The target is an F5/8 type C domain-containing protein from Percomorphaceae.

Target sequence: ILYKGDSCSVPLGMENGLIEDRRISASSVNSNWYFGAWSPFFARLNKQGAVNAWQAKYRDMKQWLQVELPDVMKITGIVTQGAKSLGKEMYVTTYTLKYSDNGIHWRDYAEDEDRPIFFGNTDNNEHVKNFIYPPIFSRFIRIIPRTWMGSITLRVELLGCNFE

Starting nanobody, numbered sequentially along its chain: QVQLQESGGGLVQAGGSLRLSCAVSGSNFIIAVTDWYRQAPGKQRELVASLDFDGDTRYADSVKGRFTITRDNAKNTVYLQMNSLKPEDTAVYYCHALVASLSNLDDVYEYWGQGTQVTVSS

Modelled complex:
Amino acid sequence: ILYKGDSCSVPLGMENGLIEDRRISASSVNSNWYFGAWSPFFARLNKQGAVNAWQAKYRDMKQWLQVELPDVMKITGIVTQGAKSLGKEMYVTTYTLKYSDNGIHWRDYAEDEDRPIFFGNTDNNEHVKNFIYPPIFSRFIRIIPRTWMGSITLRVELLGCNFE
Amino acid sequence: QVQLQESGGGLVQAGGSLRLSCAVSGSNFIIAVTDWYRQAPGKQRELVASLDFDGDTRYADSVKGRFTITRDNAKNTVYLQMNSLKPEDTAVYYCHALVASLSNLDDVYEYWGQGTQVTVSS
């Protein structure tokens, strides 16, 4: 079992809904007349359905998905997934992270001049886990897609713990 | 059980315009992708324009800026507006679609129309 409370690698609440829908936001949201919106609060690991992920409206490097945690948490990992719709596979292949204490002032996750680029998905459904070392201590985190296949489309889980 | 019917082909002088239509008929379906292909005598069939469900378009380099693909979702009809036509555009134009059944949206099936002749005289 990869997730233990003692190892500070516990799912922080995307999949199980502990992180409420109102705490999940994005730079843009793609929508269409038939299925409606690929809303940010659908960006939950393993979510099923016809519209089961967040999808950005634009395909450029200015897009982000934001998660507000209930408290300041120690964030030690991230698991990403893409999606498939009408036969089209869509997923983020690389991304970077930003974090913030207040949702306004953002810092890049990097310890040197070269911001670490996380290697994401290579298909629409398999999980890809990345360790976040050193950990992020924060209430807000943004996932910033850098490269993708199809459209910018994301399901995610954050891993960590309460550090008290 | 899904059928594609092209219309709007014909003879036109170089520099002229034509608008092709492709009506998609049937029941219990949704169109994932619609395309136009063309085939000149002795040549392989080539993609001309593509329009997916999300509205993303793709064009062959030889037609960029001259051809425009659009869709009327209420009529399940796709259009190819062809402007500034050249003799090199002479071909049979085929409508092509990837269609999903409403009962299984993850699987798509391929359908072709019968083709419509476009002839551009110099």

All structures and binding outcomes here came from computed models of the complex, and none was measured.

With p.Phe53Leu and p.Asp56Gly, the binder's predicted association with the target seemed to deteriorate. In the starting CDR2, Phe53 lay against target Asn32, Tyr34, Phe35 and Leu86, while Asp56 formed salt bridges with target Arg59 and Lys88. The variant gave up both an aromatic ring and a charge, and could not be placed reliably on the target. The starting design was kept.

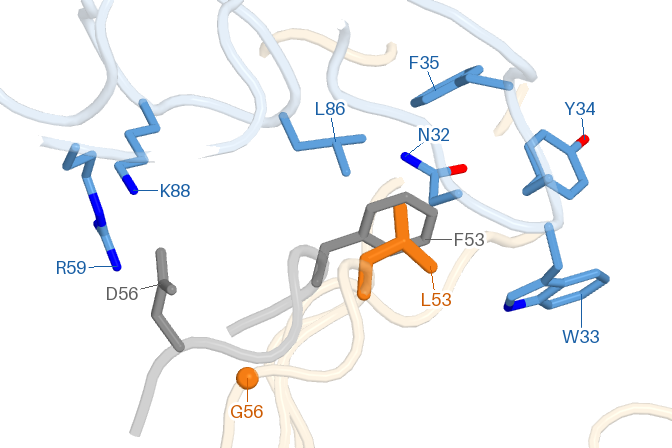
Substitutions p.Phe53Leu and p.Asp56Gly, with old side chains gray, new ones orange and target residues, including Tyr34, Arg59 and Lys88, blue. Each close-up shows one of several predicted models, with close polar atoms joined by dashes; a bond that most other predictions lack is treated as absent in the text.

With p.Phe53Trp, p.Asp56Glu and p.Val108Gln in place, the target was predicted to be engaged less well than by the starting design. The first two kept the aromatic and acidic character but added size, and the third put a polar amide where CDR3 had touched target Leu86. No dependable pose emerged to show which change mattered.

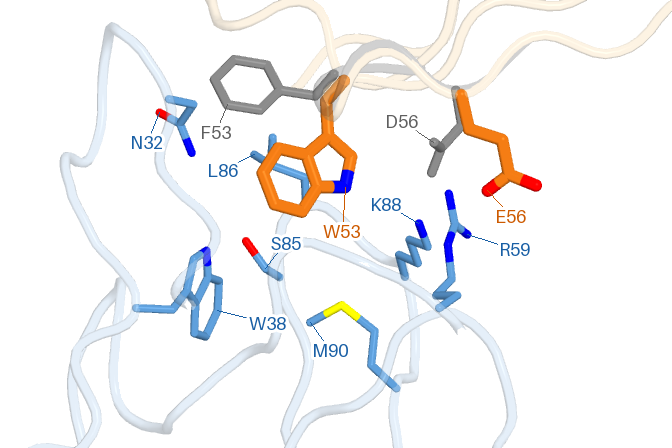
Substitutions p.Phe53Trp and p.Asp56Glu, overlaid on the earlier pose, with target Asn32, Arg59, Leu86 and Lys88.

When p.Ile30Val and p.Asp54Lys were present, the binder's hold was expected to loosen. Ile30 in CDR1 had rested on a hydrophobic patch formed by target Tyr34, Phe35 and Leu86, and Asp54 in CDR2 had paired with target Lys88. Valine offered less surface and lysine may have been repelled, although the new contacts could not be established.

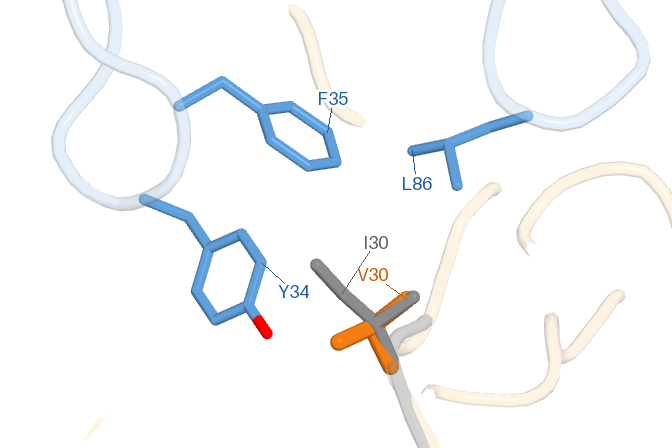
Substitution p.Ile30Val, overlaid on the earlier pose, with target Tyr34, Phe35 and Leu86.

Against the starting design, the variant with p.Ile30Phe and p.Asp54Thr was computed to be worse. Phenylalanine was hydrophobic like isoleucine, but perhaps the wrong shape for the patch, and neutral threonine could not keep the salt bridge to target Lys88. The pose was too uncertain to test either explanation.

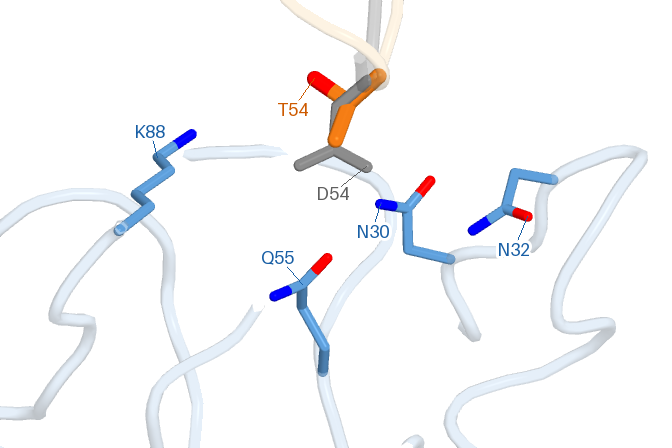
Substitution p.Asp54Thr, overlaid on the earlier pose, with target Asn30, Asn32, Gln55 and Lys88.

With p.Ile30Gln and p.Asp106Tyr, the modelled association appeared to weaken. Glutamine brought a polar group to the hydrophobic patch, plausibly a poor match. Tyrosine added bulk in CDR3, where Asp106 had only grazed target Lys84 and Gly87. The variant found no clear placement, and the starting design remained the best so far.

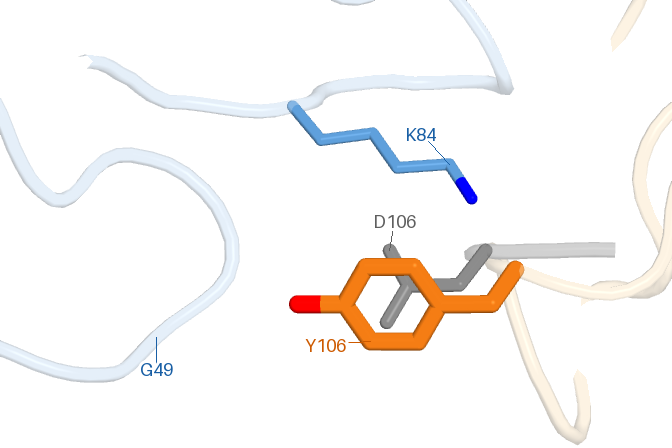
Substitution p.Asp106Tyr, overlaid on the earlier pose, with target Gly49 and Lys84.

With p.Asp56Trp, p.Arg58Asp and p.Leu105Trp in place, the target was predicted to be engaged better than by the starting design. Binder position 56 lost its salt bridges, but the tryptophan spread over target Lys57, Tyr58, Arg59 and Ser151 and hydrogen-bonded to Gln55. Such a broad ring suits the long aliphatic stems of basic residues. Binder Arg58 had made no lasting contact, whereas Asp58 took over the pairing with target Arg59.

In CDR3, Trp105 kept leucine's contacts with target Phe35 and Leu86 and added Ala50. Binder Asp54 also changed partners, leaving target Lys88 for hydrogen bonds with Trp38 and Gln55 and a backbone hydrogen bond with Asn30. The gain could not be assigned to one substitution, and all three were carried forward.

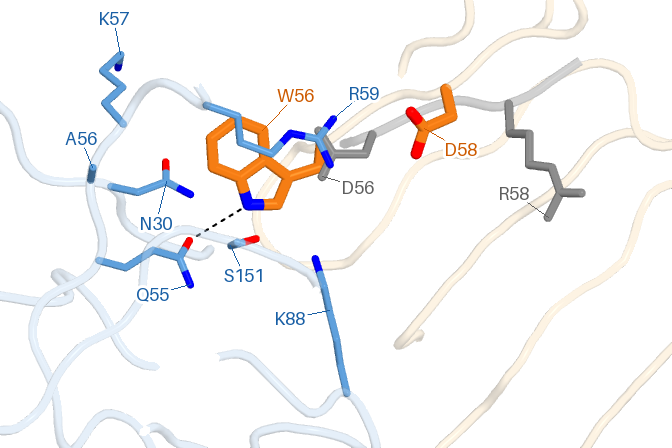
Substitutions p.Asp56Trp and p.Arg58Asp with target Gln55, Lys57, Arg59 and Ser151.

Given p.Thr57Asp and p.Val108Asp, the binder's hold was expected to loosen greatly relative to the new best design. Thr57 in CDR2 had made a backbone hydrogen bond with target Arg59, and binder Val108 had brushed target Leu86 and Gly87. A carboxylate beside that leucine may have been costly to strip of water, but no trustworthy pose confirmed this. Neither substitution was kept.

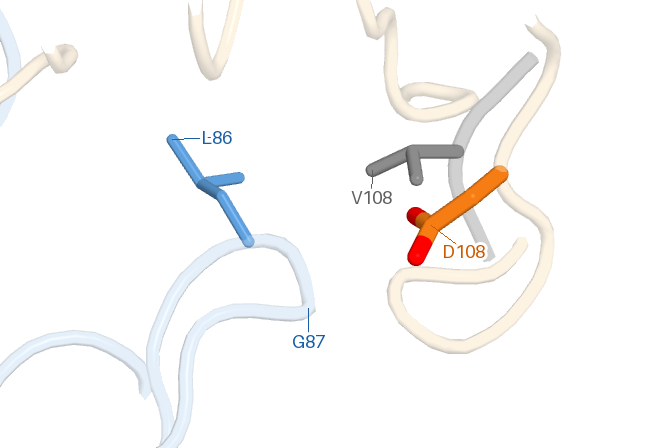
Substitution p.Val108Asp beside target Leu86 and Gly87.

Compared with the best design so far, p.Phe29Gly with p.Asp54Gly was computed to be far worse. Phe29 in CDR1 had no persistent target contact, while binder Asp54 had hydrogen-bonded with target Asn30, Asn32, Trp38 and Gln55. The variant had no settled pose. Glycine offered no side chain for those bonds and may also have made both loops too flexible.

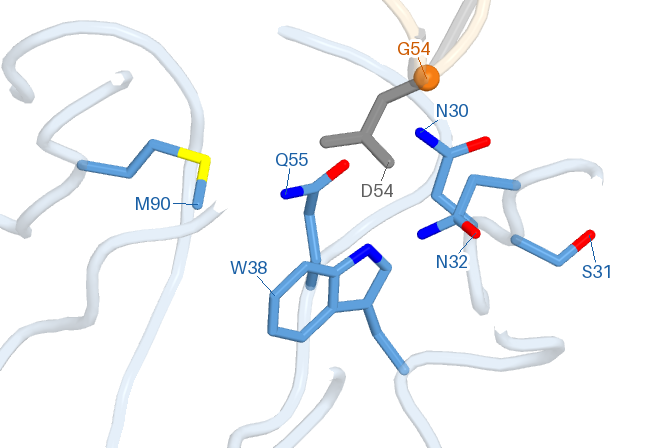
Substitution p.Asp54Gly, overlaid on the earlier pose, with target Asn30, Asn32, Trp38 and Gln55.

With p.Ile30Val and p.Ala32Met, the predicted association seemed to deteriorate sharply. Both lay in CDR1, where Ile30 covered the hydrophobic patch and Ala32 only just reached target Leu86. Shortening one side chain while lengthening the other may have spoiled the fit, although the model gave no reliable new contacts.

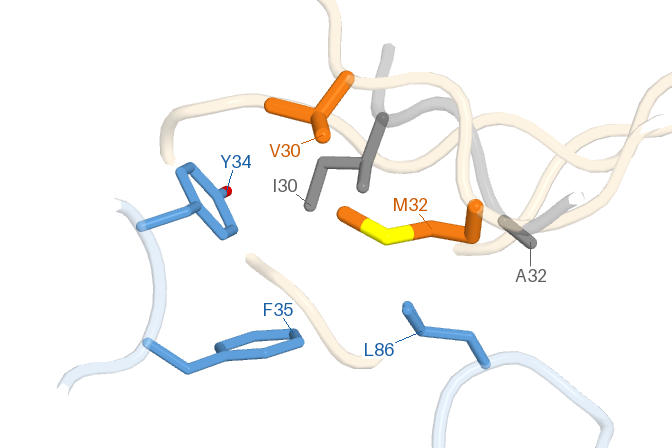
Substitutions p.Ile30Val and p.Ala32Met with target Tyr34, Phe35 and Leu86.

With p.Asp54Asn and p.Trp105Leu in place, the modelled target was engaged better than by the best design so far. Binder Asn54 kept the backbone hydrogen bond with target Asn30 and the hydrogen bond to Trp38, lost the one to Asn32, and now also leaned against Trp38. Since this position no longer paired with target Lys88, a neutral amide may have suited it. The restored Leu105 gave up target Ala50 but still met Phe35 and Leu86. Both substitutions were carried forward, their separate effects unknown.

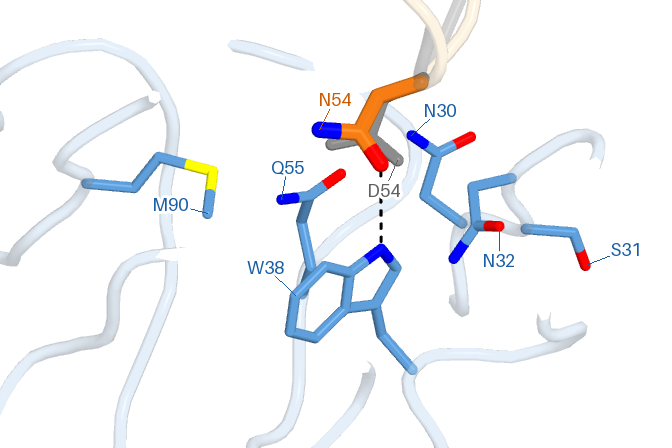
Substitution p.Asp54Asn among target Asn30, Asn32, Trp38 and Gln55.

When p.Val33Ile and p.Leu105Phe were present, the binder's hold was predicted to loosen greatly. Val33 in CDR1 had no regular partner on the target, while binder Leu105 had lain on target Phe35 and Leu86. The variant could not be positioned with confidence. Since the larger tryptophan had been accommodated at 105, bulk alone was an unlikely cause, and the contacts left the result unexplained.

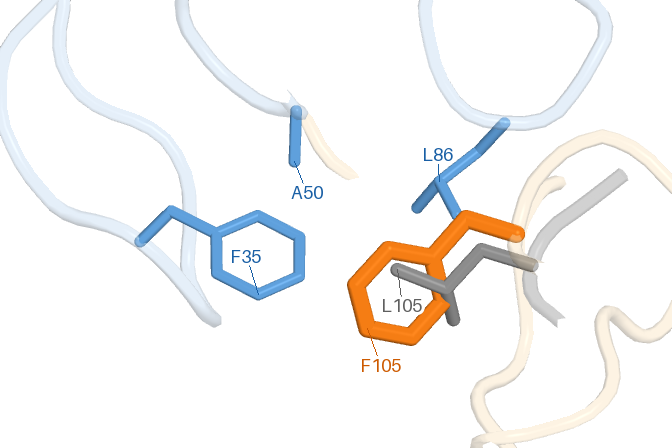
Substitution p.Leu105Phe with target Phe35, Ala50 and Leu86.

Set against the best design so far, p.Phe53His with p.Ala100Leu was computed to be far worse. Binder Phe53 had nestled among target Asn32, Trp33, Tyr34 and Leu86, and Ala100 in CDR3 had skimmed that same leucine. The smaller, more polar histidine may have packed poorly, or the new leucine may have crowded the site. No firm pose distinguished these possibilities.

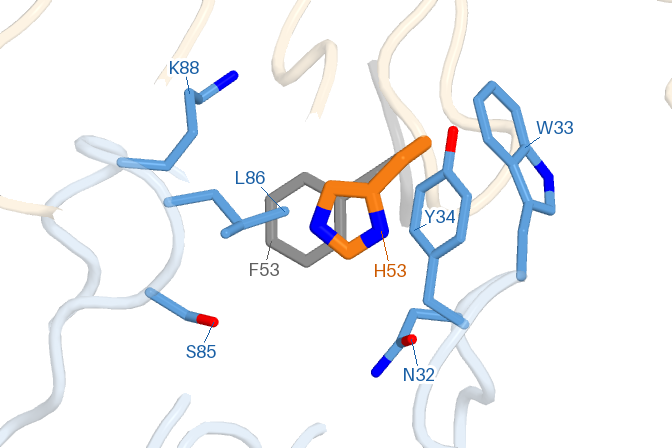
Substitution p.Phe53His, overlaid on the earlier pose, with target Asn32, Trp33, Tyr34 and Leu86.

With p.Phe53Val and p.Asp58Asn, the modelled association appeared to weaken severely. Valine removed the ring that had met target Trp33 and Tyr34, and asparagine removed the charge that had paired with target Arg59. Either loss in CDR2 could have accounted for the lack of a well-defined complex.

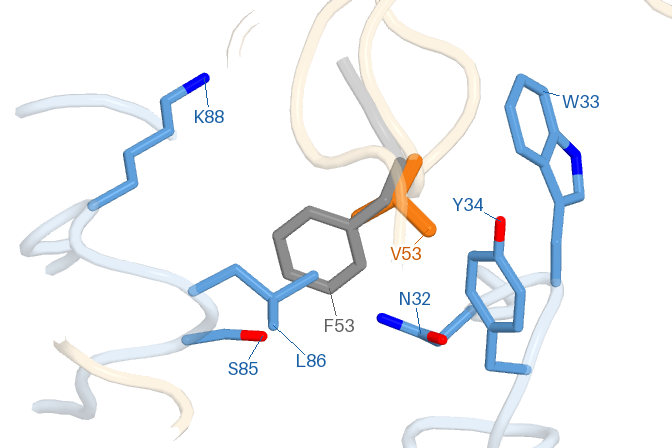
Substitution p.Phe53Val with target Asn32, Trp33, Tyr34 and Leu86.

With p.Asn54Val and p.Trp56Leu in place, the target was predicted to be engaged far less well than by the best design so far. Valine could not reproduce the side-chain hydrogen bond to target Trp38. Leucine was probably too small to replace a ring that had spanned target Asn30, Gln55, Lys57, Tyr58, Arg59 and Ser151. Where the new side chains sat remained uncertain.

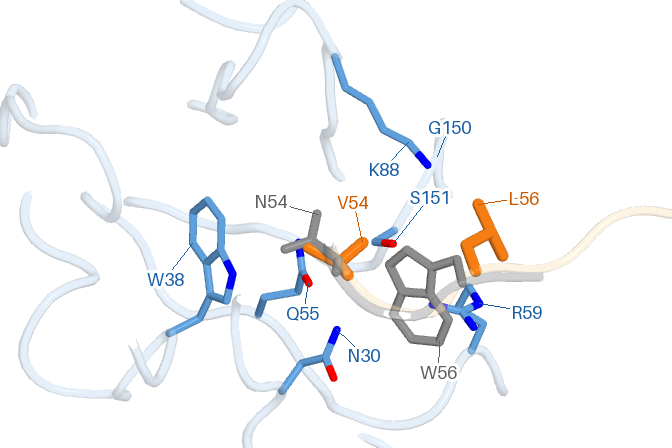
Substitutions p.Trp56Leu and p.Asn54Val with target Asn30, Trp38, Gln55, Arg59 and Ser151.

Given p.Phe53Asn and p.Asn54Leu, the binder's hold was expected to slacken greatly. The pair inverted the chemistry of this stretch of CDR2, putting an amide where a ring had met target Trp33 and Tyr34, and a hydrocarbon where an amide had bonded to target Trp38. That mismatch plausibly explained why no convincing pose was found.

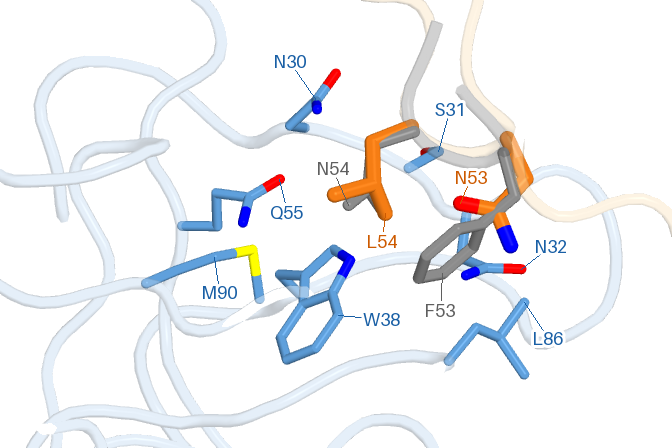
Substitutions p.Asn54Leu and p.Phe53Asn with target Asn30, Asn32, Trp38 and Leu86.

Compared with the best design so far, p.Ile30Leu with p.Ser101Pro was computed to be far better. Binder Leu30 retained target Tyr34, Phe35 and Leu86 and also reached Trp33, perhaps because leucine branches farther from the backbone than isoleucine. Position 101 had no stable target contact before or after, so any benefit from proline was presumably indirect, such as a stiffer CDR3. Neither could be credited alone, and both were carried forward.

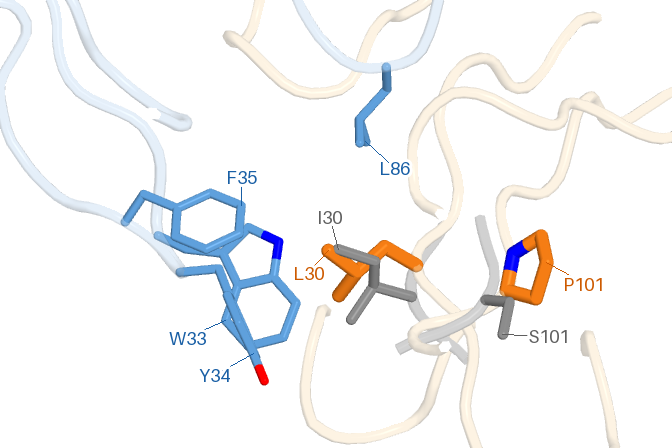
Substitutions p.Ile30Leu and p.Ser101Pro with target Trp33, Tyr34, Phe35 and Leu86.

With p.Leu30Asn and p.Leu105Arg, the predicted association seemed to deteriorate steeply. The two binder leucines had shared target Phe35 and Leu86, approaching from CDR1 and CDR3. An amide and a charged group were probably poor partners for this nonpolar surface. The variant lacked a reliable pose and was dropped.

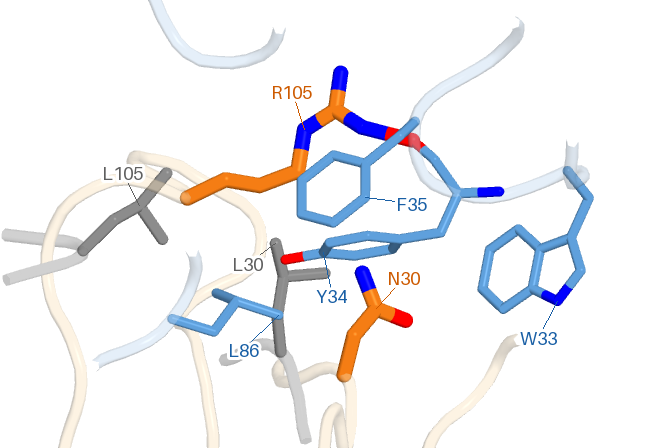
Substitutions p.Leu30Asn and p.Leu105Arg with target Trp33, Tyr34, Phe35 and Leu86.

With p.Leu30Ile and p.Phe53Met in place, the modelled target was engaged far less well than by the best design so far. Binder Ile30 no longer reached target Trp33. Binder Met53 lost target Phe35 but gained Ser85 and a hydrogen bond between its backbone and that of target Trp33. Binder Leu51 and Arg71 now also touched that tryptophan, and binder Ile31 made a backbone hydrogen bond with target Tyr34. However, binder Trp56 left target Asn30, and binder Asp58 lost its salt bridge with target Arg59. The new contacts apparently did not repay these losses.

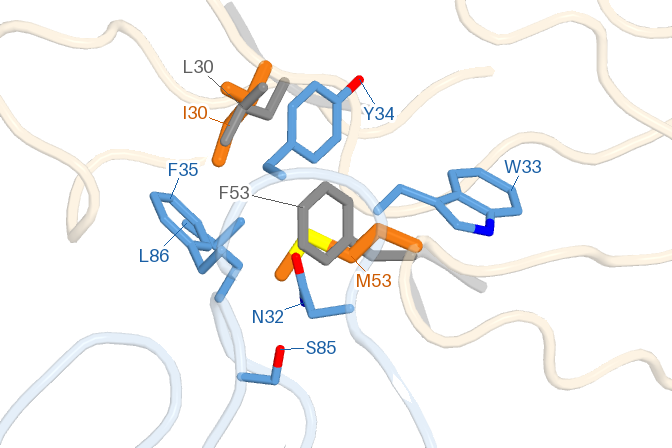
Substitutions p.Phe53Met and p.Leu30Ile with target Trp33, Tyr34, Phe35, Ser85 and Leu86.

The best design overall carried p.Ile30Leu, p.Asp54Asn, p.Asp56Trp, p.Arg58Asp and p.Ser101Pro. It was predicted to be far better than the start, with an interface modelled at moderate confidence.

Final sequence: QVQLQESGGGLVQAGGSLRLSCAVSGSNFLIAVTDWYRQAPGKQRELVASLDFNGWTDYADSVKGRFTITRDNAKNTVYLQMNSLKPEDTAVYYCHALVAPLSNLDDVYEYWGQGTQVTVSS

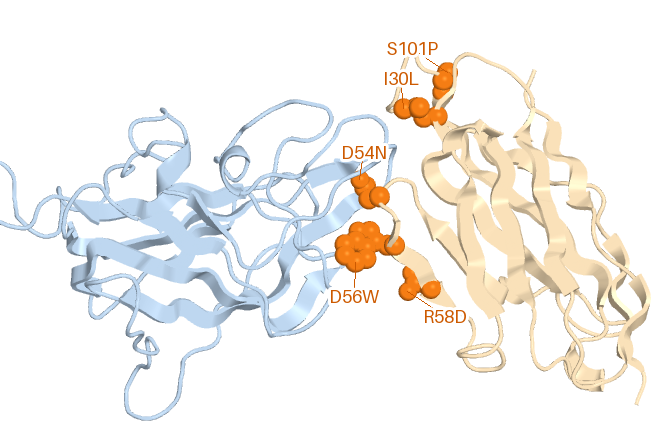
The final complex, with the target pale blue, the binder pale orange and side chains that differ from the start as orange spheres.

The predictions favored hydrophobic cover for the patch formed by target Trp33, Tyr34, Phe35 and Leu86, supplied by binder Leu30, Phe53 and Leu105, with a small Ala32 and framework Asn73 alongside. In CDR2 they favored a compact hydrogen-bonding Asn54 against target Trp38, a broad Trp56 against target Gln55, Lys57, Tyr58 and Arg59, and acidic Asp52 and Asp58 for target Lys88 and Arg59, respectively. Binder Thr57 added a backbone hydrogen bond, and Pro101 belonged to the preferred design without steadily touching the target.

The predictions argued against polar residues at binder positions 30 and 105, any tested replacement of Phe53, glycine or aliphatic residues at 54, and shrinking Trp56 or neutralizing Asp58. Because every variant combined substitutions, these preferences were inferred from groups of changes and were firmest where a pattern recurred, as it did at position 53.